# An antibody against an archaeal homeodomain protein: aromatic helices and an acidic loop

The site on this target, a homeodomain phBC6A51-type domain-containing protein from Archaea, posed two chemical problems at once. Its helices exposed aromatic and aliphatic side chains, while an adjoining loop carried acidic ones. An antibody Fv had to cover the hydrophobic surface without leaving nearby charges or backbone polar groups buried and unpaired.

Target sequence: MEPKDEVNKVEEWIEENPLARVLLEKSGLDKGVLKTLLLYYWSEDVTFEGLAQRLDLKKPGAWKRWRKGLDTIIQSFYTIELAVYSGILDAETAKLLAEDLQDYVELTEEEGDLEAIRDRLEKRMVELKGQGF

Starting Fv: VH: EVKLQQSGAELVKPGASVKLSCTASGFDLGFGSIHWVKQRPGQGLEWIGRIDLIFLIIKYDPKFQGKATITVDMYSNIAYLRLTSLTSEDTAVYYCGRNLPRFKRFLWGAGTTVTVSS VL: DIELTQSPSSVPVTLGESVSISCRSSTSLLSSSGNNILYWFLQRPGQSPQLLIYYGTDRPSGVSDRFSGSGSGTDFTLRISRVEAGDFGVYYCLQDYSAPSTFGSGTKLEIK

This is the structural model for those sequences.
């Protein structure tokens, strides 16, 4: 796949996926950082030089944006683990989060009743923001 | 070309230390894991340890605790294996391997021969 | 530690024959995601290991369809159809289900 097609595919996924847009809004990531991560991780053989070229950045800049995005993901996992371990999030809340993660895995793999899965995730997000998908 | 380039052969004295390198070429280290494996002359493959490249979690076989240290420099795209207090038992070929579960790939370097001789 | 028992330790084979190699694990290697965390490698003389089968059954692109992996849980088999000269060497299974990861002791495929 050509680099231009990869960039277009990433941008399309972000712009045309209401669930992705709501998750991005609620996350610690910004759109530029998310785009950087998707360009890197959706391709098997992207280097930081190649990533920089796709982003119209120099290599150190592409690396820093990638590092920021990855660190945000890692810190979020440890924050959730600490919240569960400390009891801030109780066992029932932790169970619901695990079920949500499983639902996202099934959406990604296009398995199960995709309409029912999206409906469950949408209801949770509507409670938080009043947004569909 | 996508490959793992390992550093050249090492001839070292007992009691010394050595640091072996494994450089990703044609791609960057961004996810998956790097494994280190030992193979003594005429023997099978022996797992030393691995480093996860997302969380940077390192696991060792207990037999190599204190003997081996695995590190990675993500910016320079190099994984390292440091071996200390070398003895003749450390004479072996050392391989690095990259496991990429998302793409179902497991790629090995060509190995680095370490010879510990008095 | 998870033990992997490979059998046989050595097998003489005539070119064009088919052969099966066994790897048995002391505990199940089936993850909660439904993957068996076991790999098959071939190490030809003087070479580094080469991946043949991923997750017990999956053949990567570029690996000949003469190689097939089967099994689940504790018992795994690598089948080599129509053995060619390039197939001789030592075959290893590796589990990465639980650290420390472990190799089987190897099965040497030899010219009969």
């Amino acid at each position: 796949m050509e680099p231009k097609d990869e960039v277009n595919k990433v941008e399309e996924w972000i712009e045309e996926n209401p669930l992705a847009r709501v998750l991005l809004e609620k996350s610690g990531l910004d759109k530029g950082v998310l785009k950087t991560l998707l360009l890197y991780y959706w391709s098997e053989d992207v280097t930081f030089e190649g990533l920089a070229q796709r982003l119209d950045l120099k290599k150190p800049g592409a690396w820093k944006r990638w590092r920021k995005g990855l660190d945000t993901i890692i810190q979020s996992f440890y924050t959730i683990e600490l919240a569960v371990y400390s009891g801030i999030l109780d066992a029932e809340t932790a169970k619901l989060l695990a079920e949500d993660l499983q639902d996202y895995v099934e959406l990604t793999e296009e398995e199960g009743d995709l309409e029912a899965i999206r409906d469950r995730l949408e209801k949770r997000m509507v409670e938080l923001k009043g947004q569909g998908f | 070309e996508v490959k793992l380039q390992q550093s050249g052969a090492e001839l070292v004295k007992p009691g010394a230390s050595v640091k072996l390198s494994c450089t990703a070429s044609g791609f960057d280290l961004g996810f998956g894991s790097i494994h280190w494996v030992k193979q003594r002359p005429g023997q099978g493959l022996e797992w030393i340890g691995r480093i996860d490249l997302i969380f940077l979690i390192i696991k060792y076989d207990p037999k190599f605790q204190g003997k081996a240290t695995i590190t990675v420099d993500m910016y320079s795209n190099i994984a390292y294996l440091r071996l200390t207090s070398l003895t003749s038992e450390d004479t072996a070929v050392y391989y690095c391997g990259r496991n990429l579960p998302r793409f179902k790939r497991f790629l090995w370097g060509a190995g680095t021969t370490v010879t510990v001789s008095s | 530690d998870i033990e992997l028992t490979q059998s046989p330790s050595s097998v003489p084979v005539t070119l064009g024959e088919s052969v099966s190699i066994s790897c048995r694990s002391s505990t199940s290697l089936l993850s909660s995601s439904g993957n068996n965390i076991l790999y098959w490698f071939l190490q030809r003389p003087g070479q580094s290991p080469q991946l043949l089968i991923y997750y017990g059954t999956d053949r990567p692109s570029g690996v000949s369809d003469r190689f097939s992996g089967s099994g689940s849980g504790t018992d795994f088999t690598l089948r080599i159809s129509r053995v060619e000269a390039g197939d001789f060497g030592v075959y290893y299974c590796l589990q990465d289900y639980s650290a420390p990861s472990t190799f089987g002791s190897g099965t040497k495929l030899e010219i009969k």

All structures and binding outcomes here came from computation, and none was measured. H: and L: mark the antibody's heavy and light chains, and residues without a prefix belong to the target. Numbering runs sequentially along each chain and follows no antibody scheme. Each step was compared with the parent sequence, meaning the best design up to that point.

## Around Tyr40 and the acidic loop

The first step was H:Gly30→Leu in CDR-H1, where the glycine backbone had hydrogen-bonded to Tyr40 and Tyr41. The calculation disfavored it, and the parent sequence was kept. The variant could not be placed reliably on the target. A backbone lying so close to two tyrosines may have left little room for a side chain.

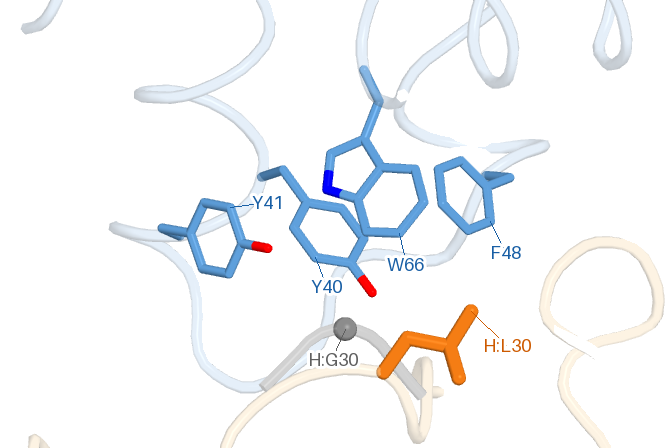
H:Gly30→Leu near Tyr40, Tyr41, Phe48 and Trp66, with the old residue in gray, the new side chain in orange and target residues in blue. Throughout, dashed lines are the polar contacts of just the one model drawn; the discussion ignores those that don't recur across predictions.

Step 2 combined H:Arg102→Thr + H:Phe103→Arg in CDR-H3. The arginine had only grazed Tyr41 and Trp42, while the phenylalanine had rested against Ser43 and Glu44. Predicted affinity decreased sharply, and the pair was dropped. No dependable binding geometry emerged, and the loss could not be assigned to either replacement alone.

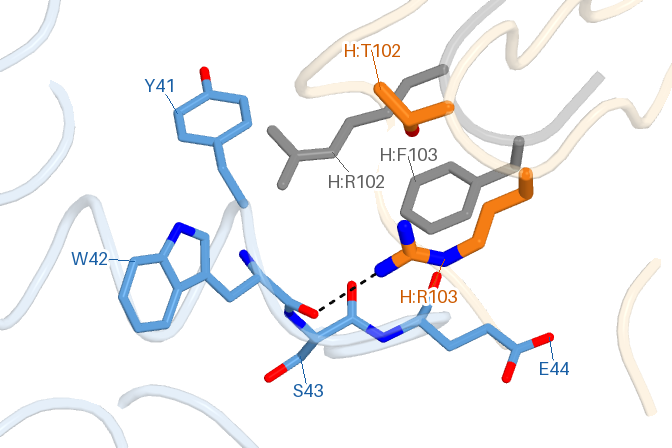
H:Arg102→Thr + H:Phe103→Arg beside Tyr41, Trp42, Ser43 and Glu44.

Step 3 made H:Asp28→Leu in CDR-H1. The aspartate had contacted Tyr40, Thr47 and Phe48, with hydrogen bonds from its backbone to Tyr40 and to the backbone of Phe48. It had also sat near the like charge of Glu49. The modelled interaction was essentially unchanged, so aspartate stayed. Leucine lay against Tyr40, Val46, Thr47 and Phe48 and formed a main-chain hydrogen bond with Val46, while H:Phe55 lost touch with Tyr78. Relief from repulsion may have been offset by the loss of the original hydrogen bonds.

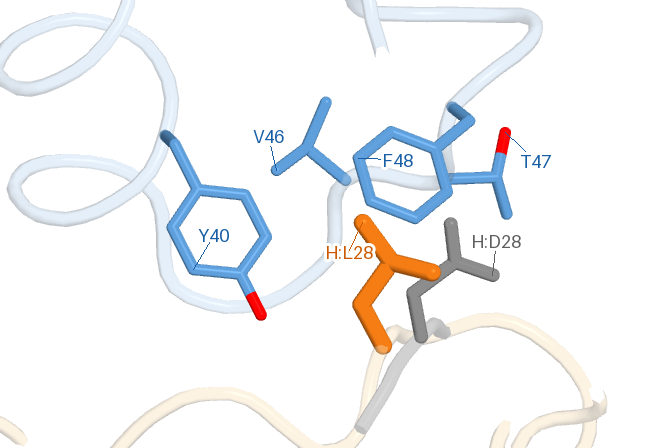
H:Asp28→Leu among Tyr40, Val46, Thr47 and Phe48.

## CDR-H2 and the helical surface

In step 4, H:Phe55→Tyr + H:Arg102→Lys altered a CDR-H2 ring that had nestled against Ile74, Phe77 and Tyr78, along with the arginine that brushed Tyr41 and Trp42. The modelled interaction got weaker, and neither replacement was kept. The variant's placement was uncertain. A hydroxyl could be costly on such a hydrophobic patch, but the lysine could equally have been responsible.

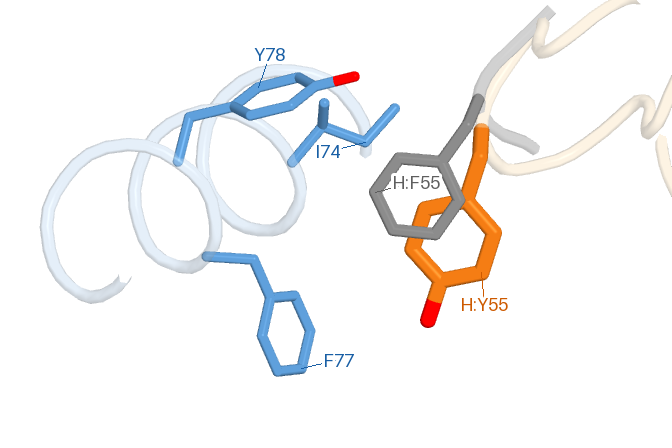
H:Phe55→Tyr facing Ile74, Phe77 and Tyr78.

Step 5 paired H:Ile54→Leu + H:Phe103→Leu. The CDR-H2 isoleucine had touched Tyr41 and Leu70, and the phenylalanine had covered Ser43 and Glu44. The calculation strongly disfavored the pair, leaving the parent sequence in place. No trustworthy complex was available to inspect. Both positions remained hydrophobic, which suggested that shape mattered at one or both.

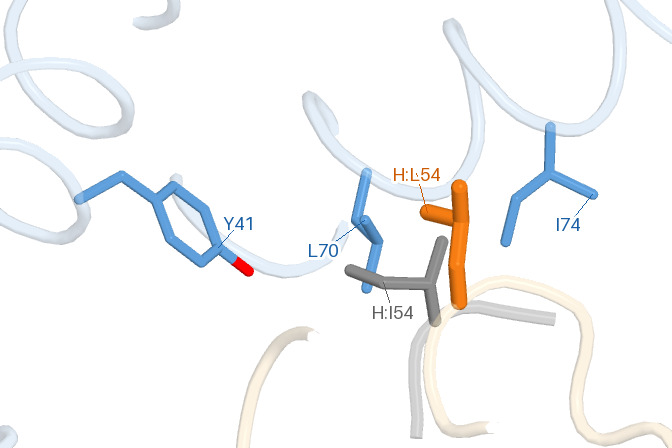
H:Ile54→Leu near Tyr41, Leu70 and Ile74.

## Glu44 and Asp45

H:Arg105→Phe, in step 6, replaced a CDR-H3 residue that had lain against Glu44 and formed a salt bridge with it. Predicted affinity fell steeply, and arginine was retained. The prediction settled on no clear pose. Phenylalanine cannot pair with a carboxylate, so loss of the positive charge was a likely cause.

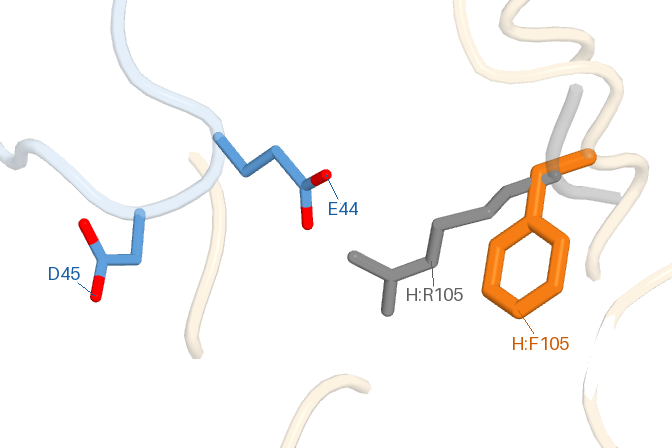
H:Arg105→Phe beside Glu44 and Asp45.

Step 7 tried H:Arg105→Lys at the same partner of Glu44. Predicted affinity held about level, and the parent sequence stood. Lysine preserved both the packing and the salt bridge, and framework residue H:Met74 gained contact with Trp63. Together with step 6, this suggested that the charge mattered more than the group carrying it.

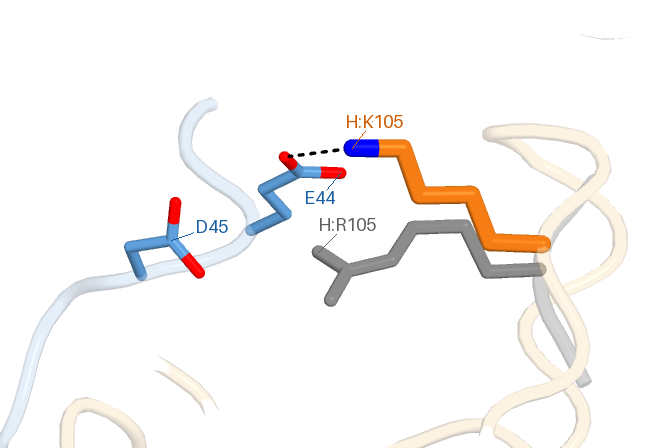
H:Arg105→Lys beside Glu44 and Asp45.

Step 8 introduced H:Phe27→Met in CDR-H1, where the ring had leaned on Asp45. This was disfavored by the calculation and discarded. With no reliable model of the complex, the reason remained open. A flexible methionine may have supported the loop less well than a rigid ring.

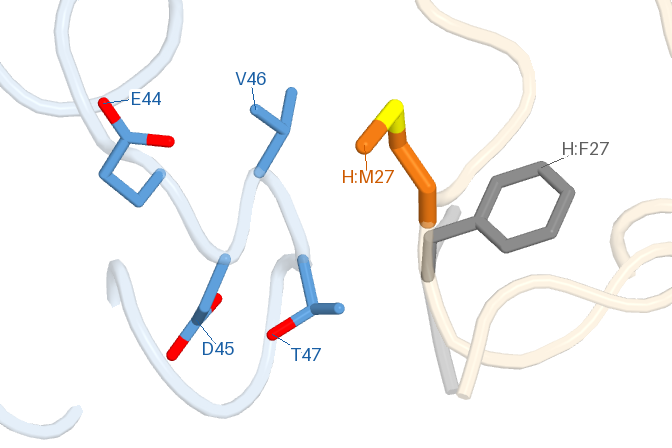
H:Phe27→Met near Glu44, Asp45, Val46 and Thr47.

## The Ile74 patch and the Trp42 edge

Step 9 combined H:Phe55→Tyr + H:Arg102→Gly, again changing the ring on Ile74, Phe77 and Tyr78 and the arginine at the edge of Tyr41 and Trp42. The modelled interaction got much weaker, and the pair was set aside. New contacts could not be assigned with confidence. The variant differed from that of step 4 only at H:102, so glycine appeared less suitable there than lysine, perhaps because it loosened CDR-H3 or removed a charge near the acidic loop.

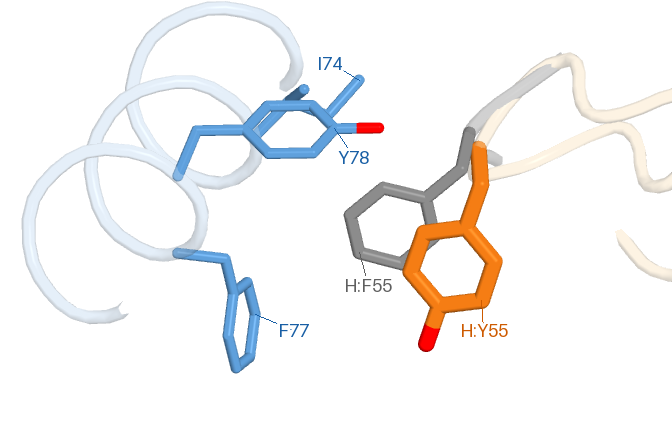
H:Phe55→Tyr near Ile74, Phe77 and Tyr78, with the variant laid onto the earlier design's pose.

## The heavy- and light-chain loops around Tyr40 and Tyr41

Step 10 was H:Asp28→Gly, removing the side chain that had contacted Tyr40, Thr47 and Phe48 close to Glu49. Predicted affinity increased, and this variant became the parent sequence. Glycine made a main-chain hydrogen bond with Val46. H:Phe31 reached Trp66 and Leu70, and H:Met74 reached Trp63. Meanwhile H:Val2 left Asp45, and both H:Gly30 and H:Ile54 lost their links to Tyr41. Leucine had also removed the charge and bonded to Val46 without a gain, so a resettling of the loop may have contributed.

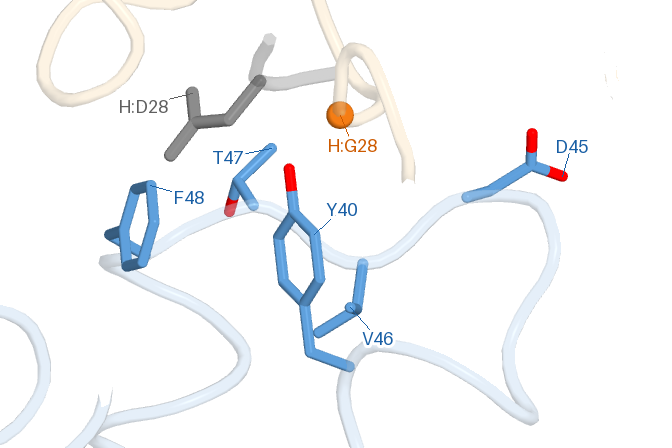
H:Asp28→Gly near Tyr40, Asp45, Val46, Thr47 and Phe48.

In step 11, H:Leu53→Phe changed a CDR-H2 residue with no persistent target contact. The calculation showed no real preference, and leucine was kept. Phenylalanine also stayed clear of the target, which probably explained the small effect. H:Gly30 regained its hydrogen bond to Tyr41, while H:Phe31 lost Trp66 and Leu70, and H:Phe103 lost a contact with Trp42.

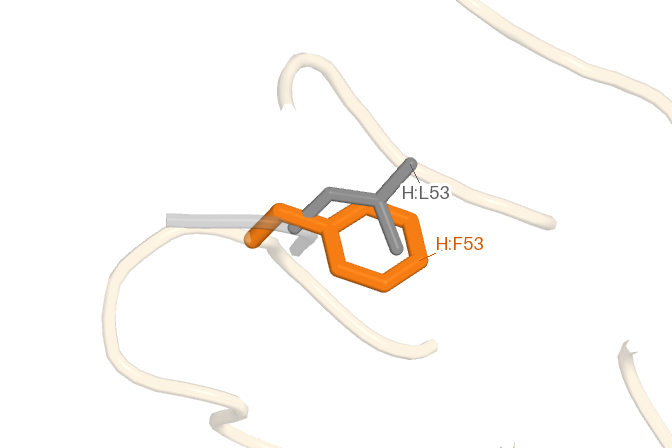
H:Leu53→Phe, with no target residue close enough to be drawn.

Step 12 joined H:Gly28→Gln + L:Asn35→Lys. The glycine had bonded to the Val46 backbone, and the CDR-L1 asparagine had made no lasting contact. The modelled interaction got stronger, and both replacements were carried forward. H:Gln28 kept the Val46 bond, packed against Tyr40 and Phe48, and hydrogen-bonded to Tyr40 through its backbone. L:Lys35 formed a salt bridge with Glu109.

Elsewhere, H:Arg98 paired with Asp45, H:Val2 returned to Asp45, and H:Gly30 bonded to Tyr41. H:Phe31 moved off Trp66 and Leu70, and H:Tyr75 lost a contact with Lys59. Uncharged packing at H:28 and added charge pairing were both plausible contributors, but their effects were not separated.

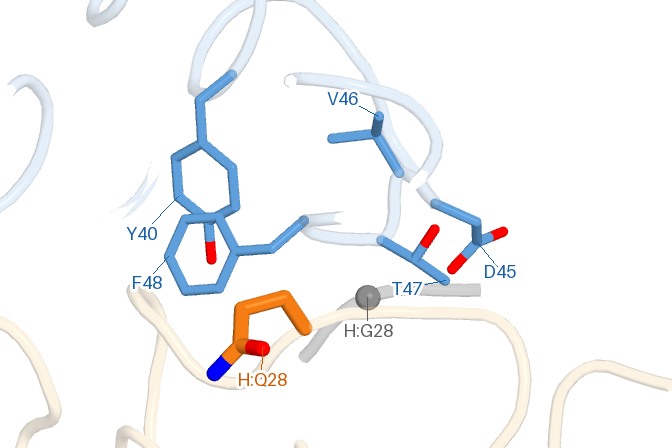
H:Gly28→Gln among Tyr40, Asp45, Val46, Thr47 and Phe48.

Step 13 made H:Phe31→Gln in CDR-H1, where the ring had rested on Tyr40 and Tyr41. The calculation favored it, making this the new parent sequence. Glutamine touched the same tyrosines, and H:Phe103 gained contact with Trp42. These contacts did not fully explain the gain, although a slimmer, polar side chain may have suited the border between the aromatic surface and the acidic loop.

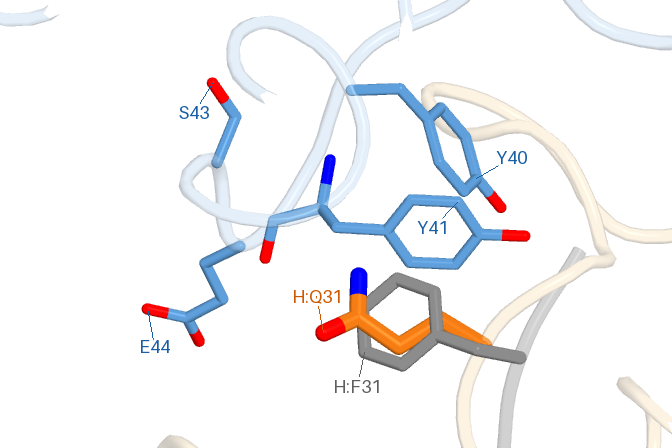
H:Phe31→Gln near Tyr40, Tyr41, Ser43 and Glu44.

## CDR-H3 across Trp42, Ser43 and Glu44

Step 14 tested H:Phe103→Arg, replacing a ring that now spanned Trp42, Ser43 and Glu44. Predicted affinity scarcely moved, and phenylalanine remained. Arginine hydrogen-bonded to the backbones of Trp42 and Ser43 and lay against Glu44. H:Arg105 took over the Asp45 salt bridge from H:Arg98, H:Gln28 touched Thr47, and H:Tyr75 touched Lys59. Polar bonds apparently compensated for the lost ring. This pointed toward H:Arg102→Thr as the problem in step 2, though the parent sequence had changed since then.

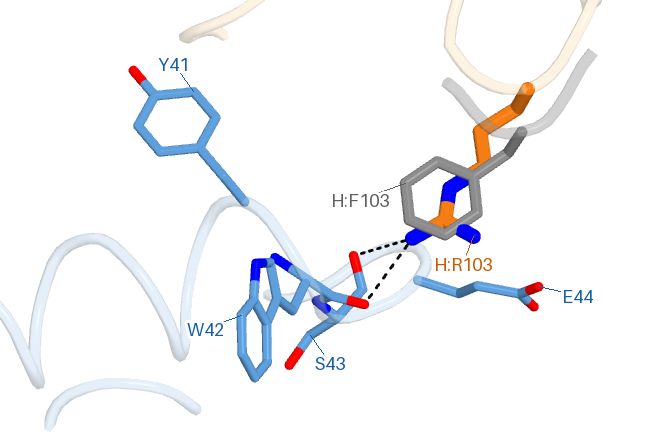
H:Phe103→Arg beside Tyr41, Trp42, Ser43 and Glu44.

Step 15 put H:Phe103→Val at the same position over Trp42, Ser43 and Glu44. Predicted affinity decreased, so valine was not adopted. It reached only Glu44, and although H:Arg102 gained a hydrogen bond to the Ser43 backbone, the bridge between H:Arg98 and Asp45 disappeared. Valine was probably too short to provide either the ring's coverage or arginine's hydrogen bonds.

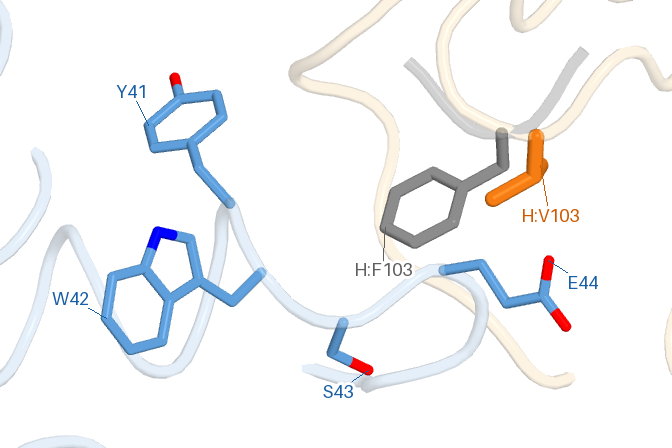
H:Phe103→Val beside Tyr41, Trp42, Ser43 and Glu44.

## The whole interface

The best design came from step 13 and differed from the start by H:Asp28→Gln + H:Phe31→Gln + L:Asn35→Lys.

Final Fv: VH: EVKLQQSGAELVKPGASVKLSCTASGFQLGQGSIHWVKQRPGQGLEWIGRIDLIFLIIKYDPKFQGKATITVDMYSNIAYLRLTSLTSEDTAVYYCGRNLPRFKRFLWGAGTTVTVSS VL: DIELTQSPSSVPVTLGESVSISCRSSTSLLSSSGKNILYWFLQRPGQSPQLLIYYGTDRPSGVSDRFSGSGSGTDFTLRISRVEAGDFGVYYCLQDYSAPSTFGSGTKLEIK

Its predicted affinity was far higher than that of the starting Fv, with moderate confidence in the modelled interface. The bridge from L:Lys35 to Glu109 was not among its steady contacts, leaving that replacement's contribution uncertain.

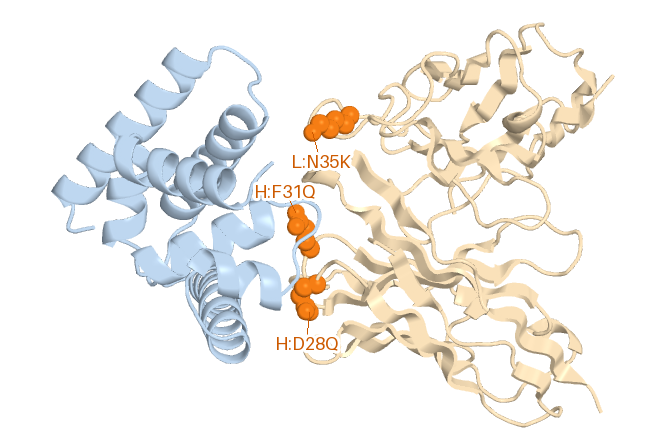
The final complex, with the target in pale blue, the binder in pale orange and side chains that differ from the start as orange spheres.

Around Tyr40 and Tyr41, the predictions favored glycine at H:30, glutamine at H:31 and an uncharged residue at H:28, best seen as glutamine alongside L:Lys35. The modelled helical surface was covered by hydrophobic side chains: H:Ile54 on Tyr41 and Leu70, H:Phe55 on Ile74, Phe77 and Tyr78, and H:Met74 and H:Tyr75 around Trp63 and Trp66.

At the acidic loop, the predictions favored arginine or lysine at H:105 for Glu44, a large side chain such as phenylalanine or arginine at H:103, and phenylalanine at H:27. H:Arg98 paired with Asp45 in the final model, and H:Arg102 packed against Trp42 and bonded to the Tyr41 backbone. The calculations argued against leucine at H:30, methionine at H:27, valine at H:103 and loss of the H:105 charge. Replacements at H:54, H:55 and H:102 also warranted caution, although they were disfavored only as members of pairs.